User: A tryptophan on a strand, next to a helical face, marks this site on a Dabb family protein from Aliagarivorans.

Target: MTPQAPPRIRHVLFIRFKPEVEFDQIVAVMLEFLELRRRIAGIEAVEWGSNNSPEGLDKGYTHVVEVTFIDEQARDAYLPHPEHECFKTLFVPLLDDIIVMDFNLPS

Starting nanobody: QVQLQESGGGLVQPGGSLRLSCAASGSISNAIFLGWYRQAPGKQRELVAAILIQVQPEYADSVKGRFTISRDNAKNTVYLQMNSLKPEDTAVYYCTARESGSTDNYWGQGTQVTVSS

Backbone model:
């Protein structure tokens, strides 16, 4: 009998960029984010969007990124991965603030 | 090597519309990025609209709600529909593409858009 597959992990980023960050800088860093799918094993998807919530509850966060990992091991390997560290040198300086939450996806 | 060629620019009155086309000499189906930049005289080139792979199109605030980027993979063509044009939209518009894994973009030669009464 094969064991059941471990749950996928959803890694969610709520992003507020510094006021001086321009649209093309945001697109450029998001392109590098998408390329992590090719550079790091275990990333199933990278999805992002501009916040369009009309409710007034966004607390000034403007962008959302969702990374889906094939399992917890993939997420744990991603965090210290050299390619992820390299990406952070491009991404972190653009941030005014960030909220990160991870959870198991239902089967 | 992909070559890009813009067309559809011209002179238009404020409030008018134009549709720009960008024909690619090869397939754009694998492009991670397709975009339109513009450059007004004496200003830096700026990104106005972008399609990233498997993401909804994104727009600069200055054009949001007025401009729409789209693609037709069968025709290897990218479009920019520009509505409610304003004098500040006057610029040379450039089409660009980047393939996954590349650090360089392909660029078109540009097409002039002039919004004047």

Numbering runs sequentially along each chain. What is the evidence?

Model: All structures and outcomes here are computed, with no experimental check. Each mutant is built on the best design so far and compared with it.

User: What about E58Y with Y59L in CDR2? Glu58 lies against target Phe23 and hydrogen-bonds to Ser50, while Tyr59 grazes Phe23.

Model: The mutant ranks far lower. The prediction cannot place it reliably, so contacts offer no explanation.

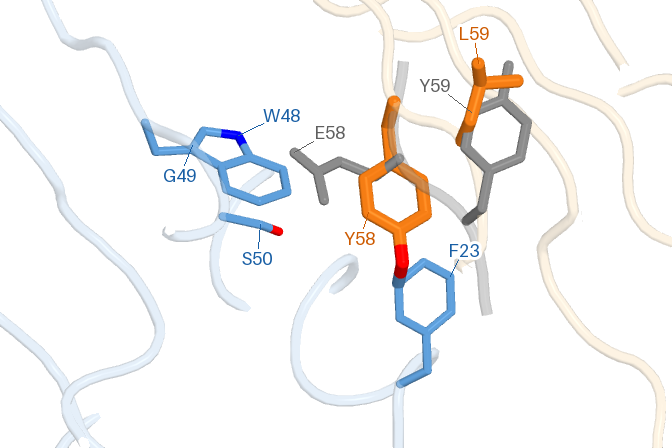
E58Y and Y59L near target Phe23, Trp48 and Ser50, with old side chains gray, new ones orange and target residues blue. The close-ups each come from a single predicted structure, whose polar contacts are dashed; the text follows the consensus of the predictions, so the two can differ.

User: And S100V with G101L in CDR3? Both original residues hydrogen-bond to target Glu35, Gly101 through its backbone.

Model: Predicted binding is greatly reduced. Leu101 meets target Arg38, but both hydrogen bonds vanish, which may loosen the loop.

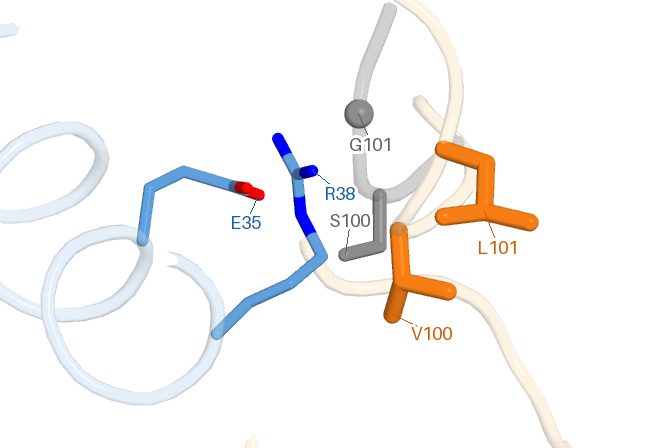
S100V and G101L with target Glu35 and Arg38.

User: How do L52E and Y59A fare? CDR2's Leu52 nestles among target Val27, Met30, Leu31 and Leu34, and Tyr59 brushes Phe23.

Model: They come out behind in the prediction. Glu52 adds hydrogen bonds to target Trp48 and the Leu31 backbone, but a charge in this greasy patch is probably costly. Ala59 may contribute too.

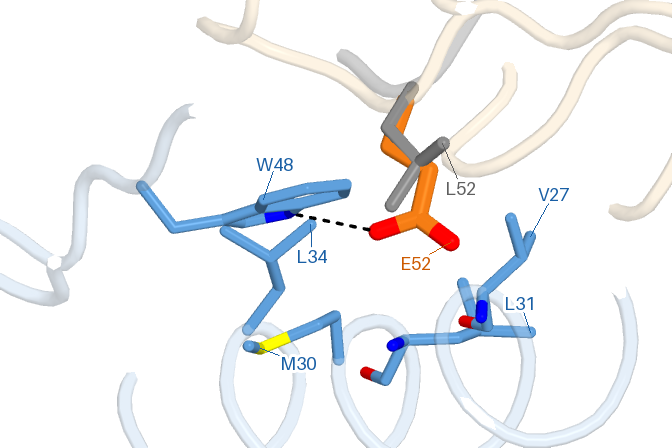
L52E with target Val27, Met30, Leu31, Leu34 and Trp48.

User: What of I53Y with E58T? Ile53 skims target Leu34 and Arg37, and Glu58 bonds to Ser50.

Model: The rank is about the same, so the start stays. Tyr53 leans on target Arg37, and Thr58 on Phe23 and Trp48, perhaps offsetting the lost Ser50 bonds.

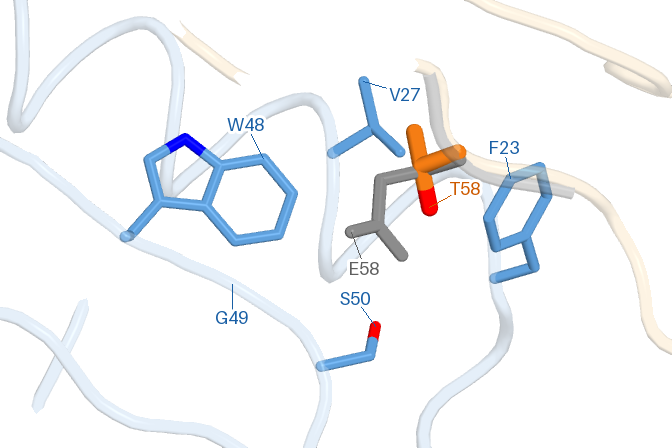
E58T with target Phe23, Trp48 and Ser50.

User: And I32R with S100N? CDR1's Ile32 rests on target Leu31, Leu34 and Glu35, and Ser100 bonds to Glu35.

Model: This is predicted to be very damaging. Arg32 forms a salt bridge with target Glu35, which apparently cannot repay the loss of both leucine contacts and both CDR3 hydrogen bonds.

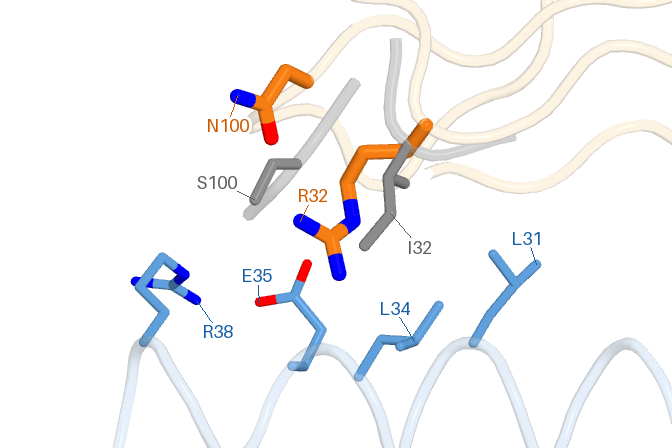
I32R and S100N with target Leu31, Leu34 and Glu35.

User: What about A31M with I53E? The binder's Ala31 has no stable contact, and Ile53 skims target Leu34 and Arg37.

Model: Predicted binding is improved, making this the best design so far. Glu53 pairs with the positive charge of target Arg37, the likelier cause since Met31 makes no lasting contact.

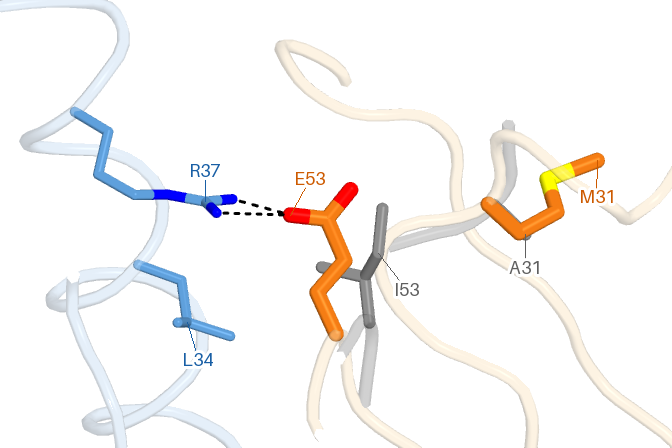
I53E and A31M with target Leu34 and Arg37.

User: And F33W with S100G? CDR1's Phe33 covers target Val27 and Leu31, and Ser100 now bonds to Glu35 and Arg38.

Model: The mutant ranks lower. Trp33 keeps the same partners, while Gly100 loses the hydrogen bonds and may make the loop floppier. Either mutation could be responsible.

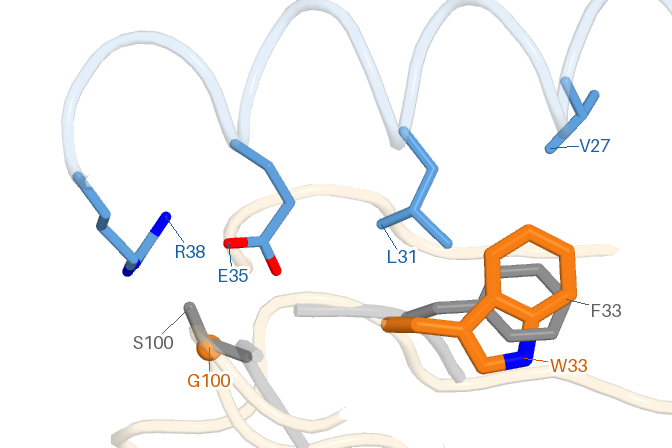
F33W and S100G with target Val27, Leu31, Glu35 and Arg38.

User: How about L52I with Q54E? Leu52 fills the hydrophobic patch, reaching target Trp48, and Gln54 touches that tryptophan and bonds to its backbone.

Model: Predicted binding is essentially unchanged, and neither is kept. Ile52 retains target Val27, Leu31 and Trp48, while Glu54 disengages. Glu53 gains contact with Leu34, possibly compensating.

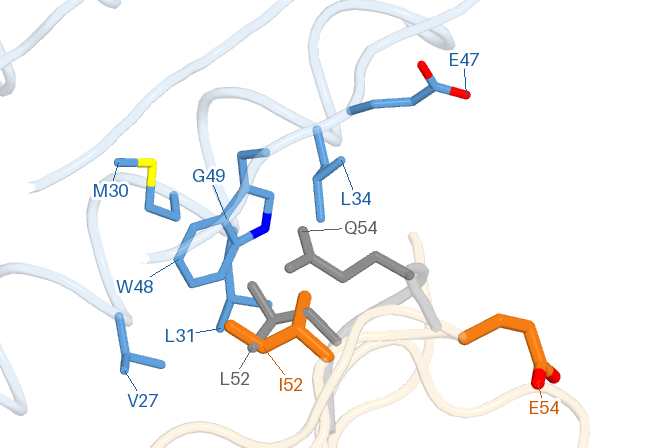
L52I and Q54E with target Val27, Leu31 and Trp48.

User: And L52I with Q56H? Leu52 sits in that same patch, and CDR2's Gln56 has no steady partner.

Model: This comes out ahead in the prediction and is carried forward. His56 lies against target Trp48 and hydrogen-bonds to its backbone. Since L52I brings no gain alongside Q54E, the histidine plausibly makes the difference.

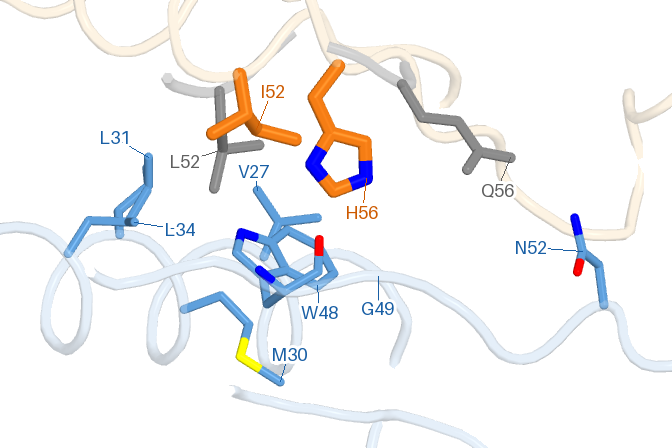
L52I and Q56H with target Val27, Leu31 and Trp48.

User: What about N30G with I32L? The binder's Asn30 has no regular contact, and Ile32 touches target Leu31 and Glu35.

Model: The pair is predicted to be tolerated, without gain, and is not kept. Gly30 stays free, and Leu32 covers target Leu31, Leu34 and Glu35, so a similar hydrophobic side chain seems to serve.

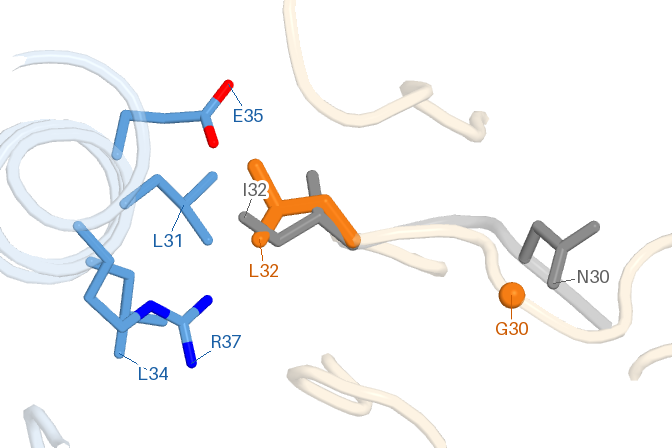
I32L and N30G with target Leu31, Leu34 and Glu35.

User: And E53Q with G101E? Glu53 touches target Leu34 and pairs with Arg37, and Gly101's backbone bonds to Glu35.

Model: Predicted binding is reduced. Neutral Gln53 loses the salt bridge. Glu101 keeps the backbone bond and gains a bridge to target Arg39, but sits near Glu35, where like charges probably repel.

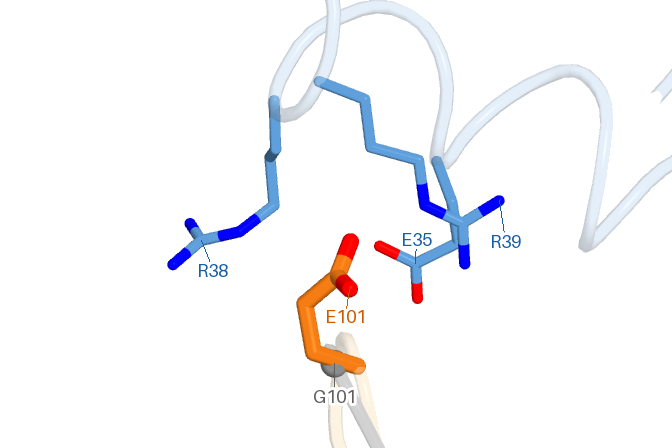
G101E with target Glu35, Arg38 and Arg39.

User: What of R98K with G101L? CDR3's Arg98 forms a salt bridge with target Glu32, and Gly101 bonds to Glu35.

Model: It ranks about level and is not adopted. Lys98 preserves the bridge, and Leu101 keeps the backbone bond while lying against target Glu35, Arg38 and Arg39. Leucine can evidently fit here, which casts suspicion on Val100, or the combination, in the earlier pair.

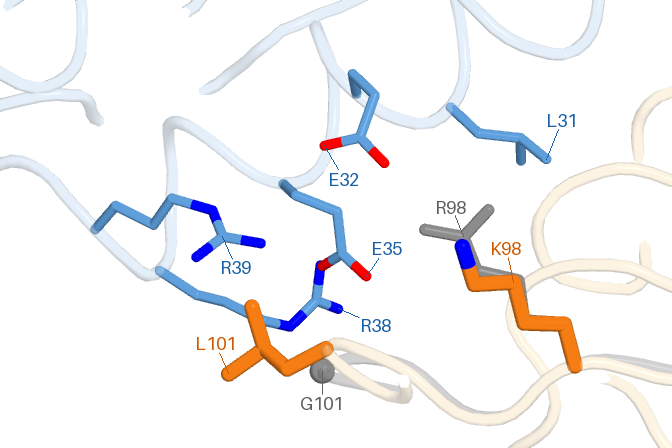
G101L and R98K with target Glu32, Glu35, Arg38 and Arg39.

User: And S100Y with D104V? Ser100 bonds to target Glu35, and CDR3's Asp104 has no persistent contact.

Model: They are predicted to be advantageous, giving a new best design so far. Tyr100 only brushes target Glu35, Arg37 and Arg38, and Val104 stays clear, so the contacts do not explain the gain.

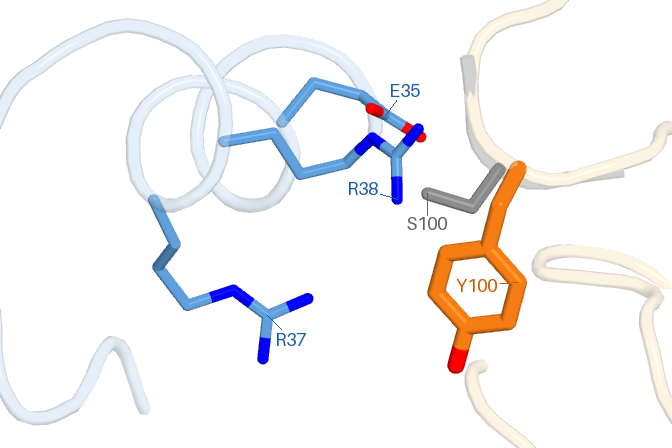
S100Y with target Glu35, Arg37 and Arg38.

User: How about E53R with Y100P? Glu53 touches target Leu34 and pairs with Arg37, and Tyr100 brushes Glu35, Arg37 and Arg38.

Model: The mutant falls far behind in the prediction. Arg53 bonds to the backbone of target Val46, but the salt bridge goes, as does His56's contact with Trp48. Charge reversal near Arg37 probably hurts, and proline may distort CDR3.

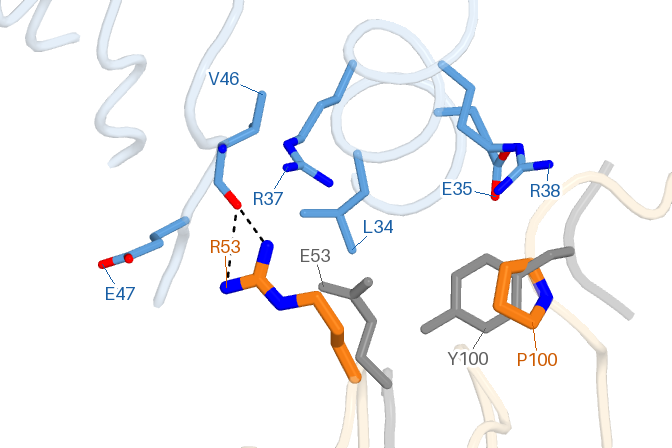
E53R and Y100P with target Leu34, Arg37 and Val46.

User: And E58G with Y59F? Glu58 touches target Phe23 and Trp48 and bonds to Ser50, while Tyr59 grazes Phe23.

Model: It ranks lower. Both new residues merely skim target Phe23. Framework Tyr37 also leaves target Asp24, and Arg98 leaves target Glu32. Glycine, unlike threonine, presumably offers no packing to replace the hydrogen bond.

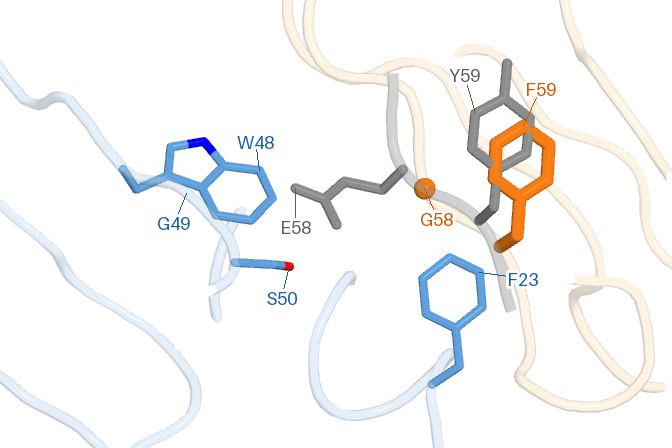
E58G and Y59F with target Phe23, Trp48 and Ser50.

User: What about Y59S with Y100A? Both tyrosines make only glancing contact, one with target Phe23, the other with Glu35, Arg37 and Arg38.

Model: Predicted binding is sharply reduced. The smaller residues still graze the target, but the binder's Tyr37 and Arg98 again lose their partners. The tyrosines may support the binder's shape, though their effects cannot be separated.

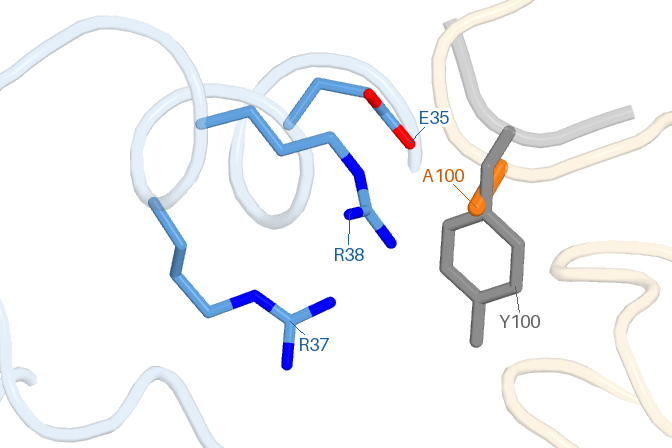
Y100A with target Glu35, Arg37 and Arg38.

User: And I32L with Y100Q? Ile32 rests on target Leu31, Leu34 and Glu35, and Tyr100 brushes Glu35, Arg37 and Arg38.

Model: This is predicted to be damaging. Leu32 keeps its partners, while Gln100 no longer reaches target Arg37. Since I32L is tolerated alongside N30G, losing the tyrosine is the likelier cause.

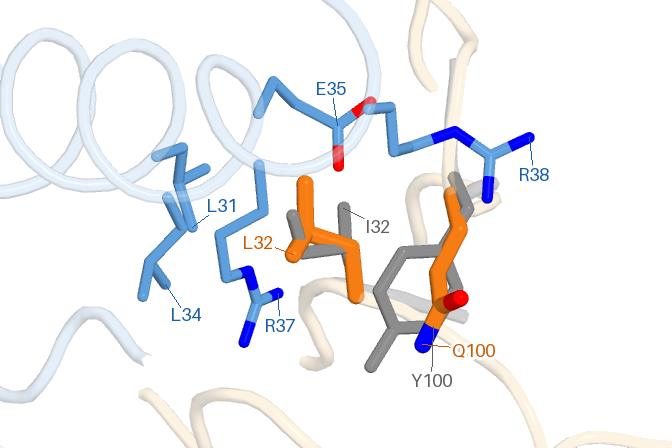
I32L and Y100Q with target Leu31, Leu34, Glu35 and Arg37.

User: Which design is best overall?

Model: The one carrying A31M, L52I, I53E, Q56H, S100Y and D104V. It ranks far higher than the start, with a confidently predicted interface.

Final sequence: QVQLQESGGGLVQPGGSLRLSCAASGSISNMIFLGWYRQAPGKQRELVAAIIEQVHPEYADSVKGRFTISRDNAKNTVYLQMNSLKPEDTAVYYCTAREYGSTVNYWGQGTQVTVSS

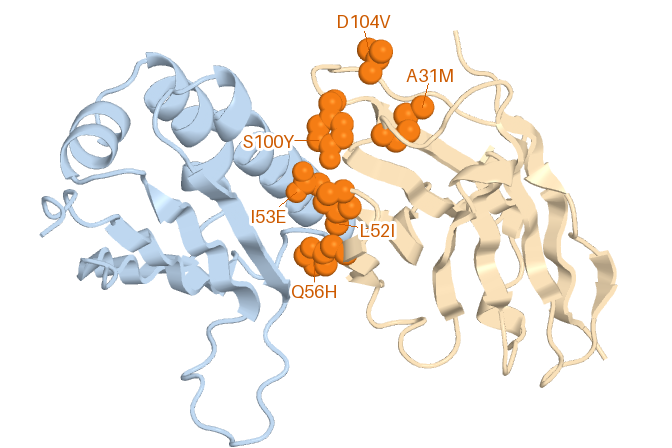
The final complex, with the target pale blue, the binder pale orange and side chains that differ from the start as orange spheres.

User: What does this target want from a binder?

Model: The predictions favor hydrophobic side chains at binder positions 32, 33, 47 and 52, covering target Phe23, Val27, Leu31, Leu34 and Trp48. Around them, they favor an acid at 53 facing target Arg37, histidine at 56 against Trp48, a positive charge at 98 facing target Glu32, and a backbone hydrogen bond from 101 to Glu35. Position 58 appears to need a side chain that packs against target Phe23, such as glutamate or threonine.

Tyrosines at binder positions 59 and 100 seem worth keeping despite their light contacts. With the caution that every mutation comes paired, the predictions argue against charges at 32 or 52, arginine at 53, glycine at 58 and an acid at 101 beside target Glu35.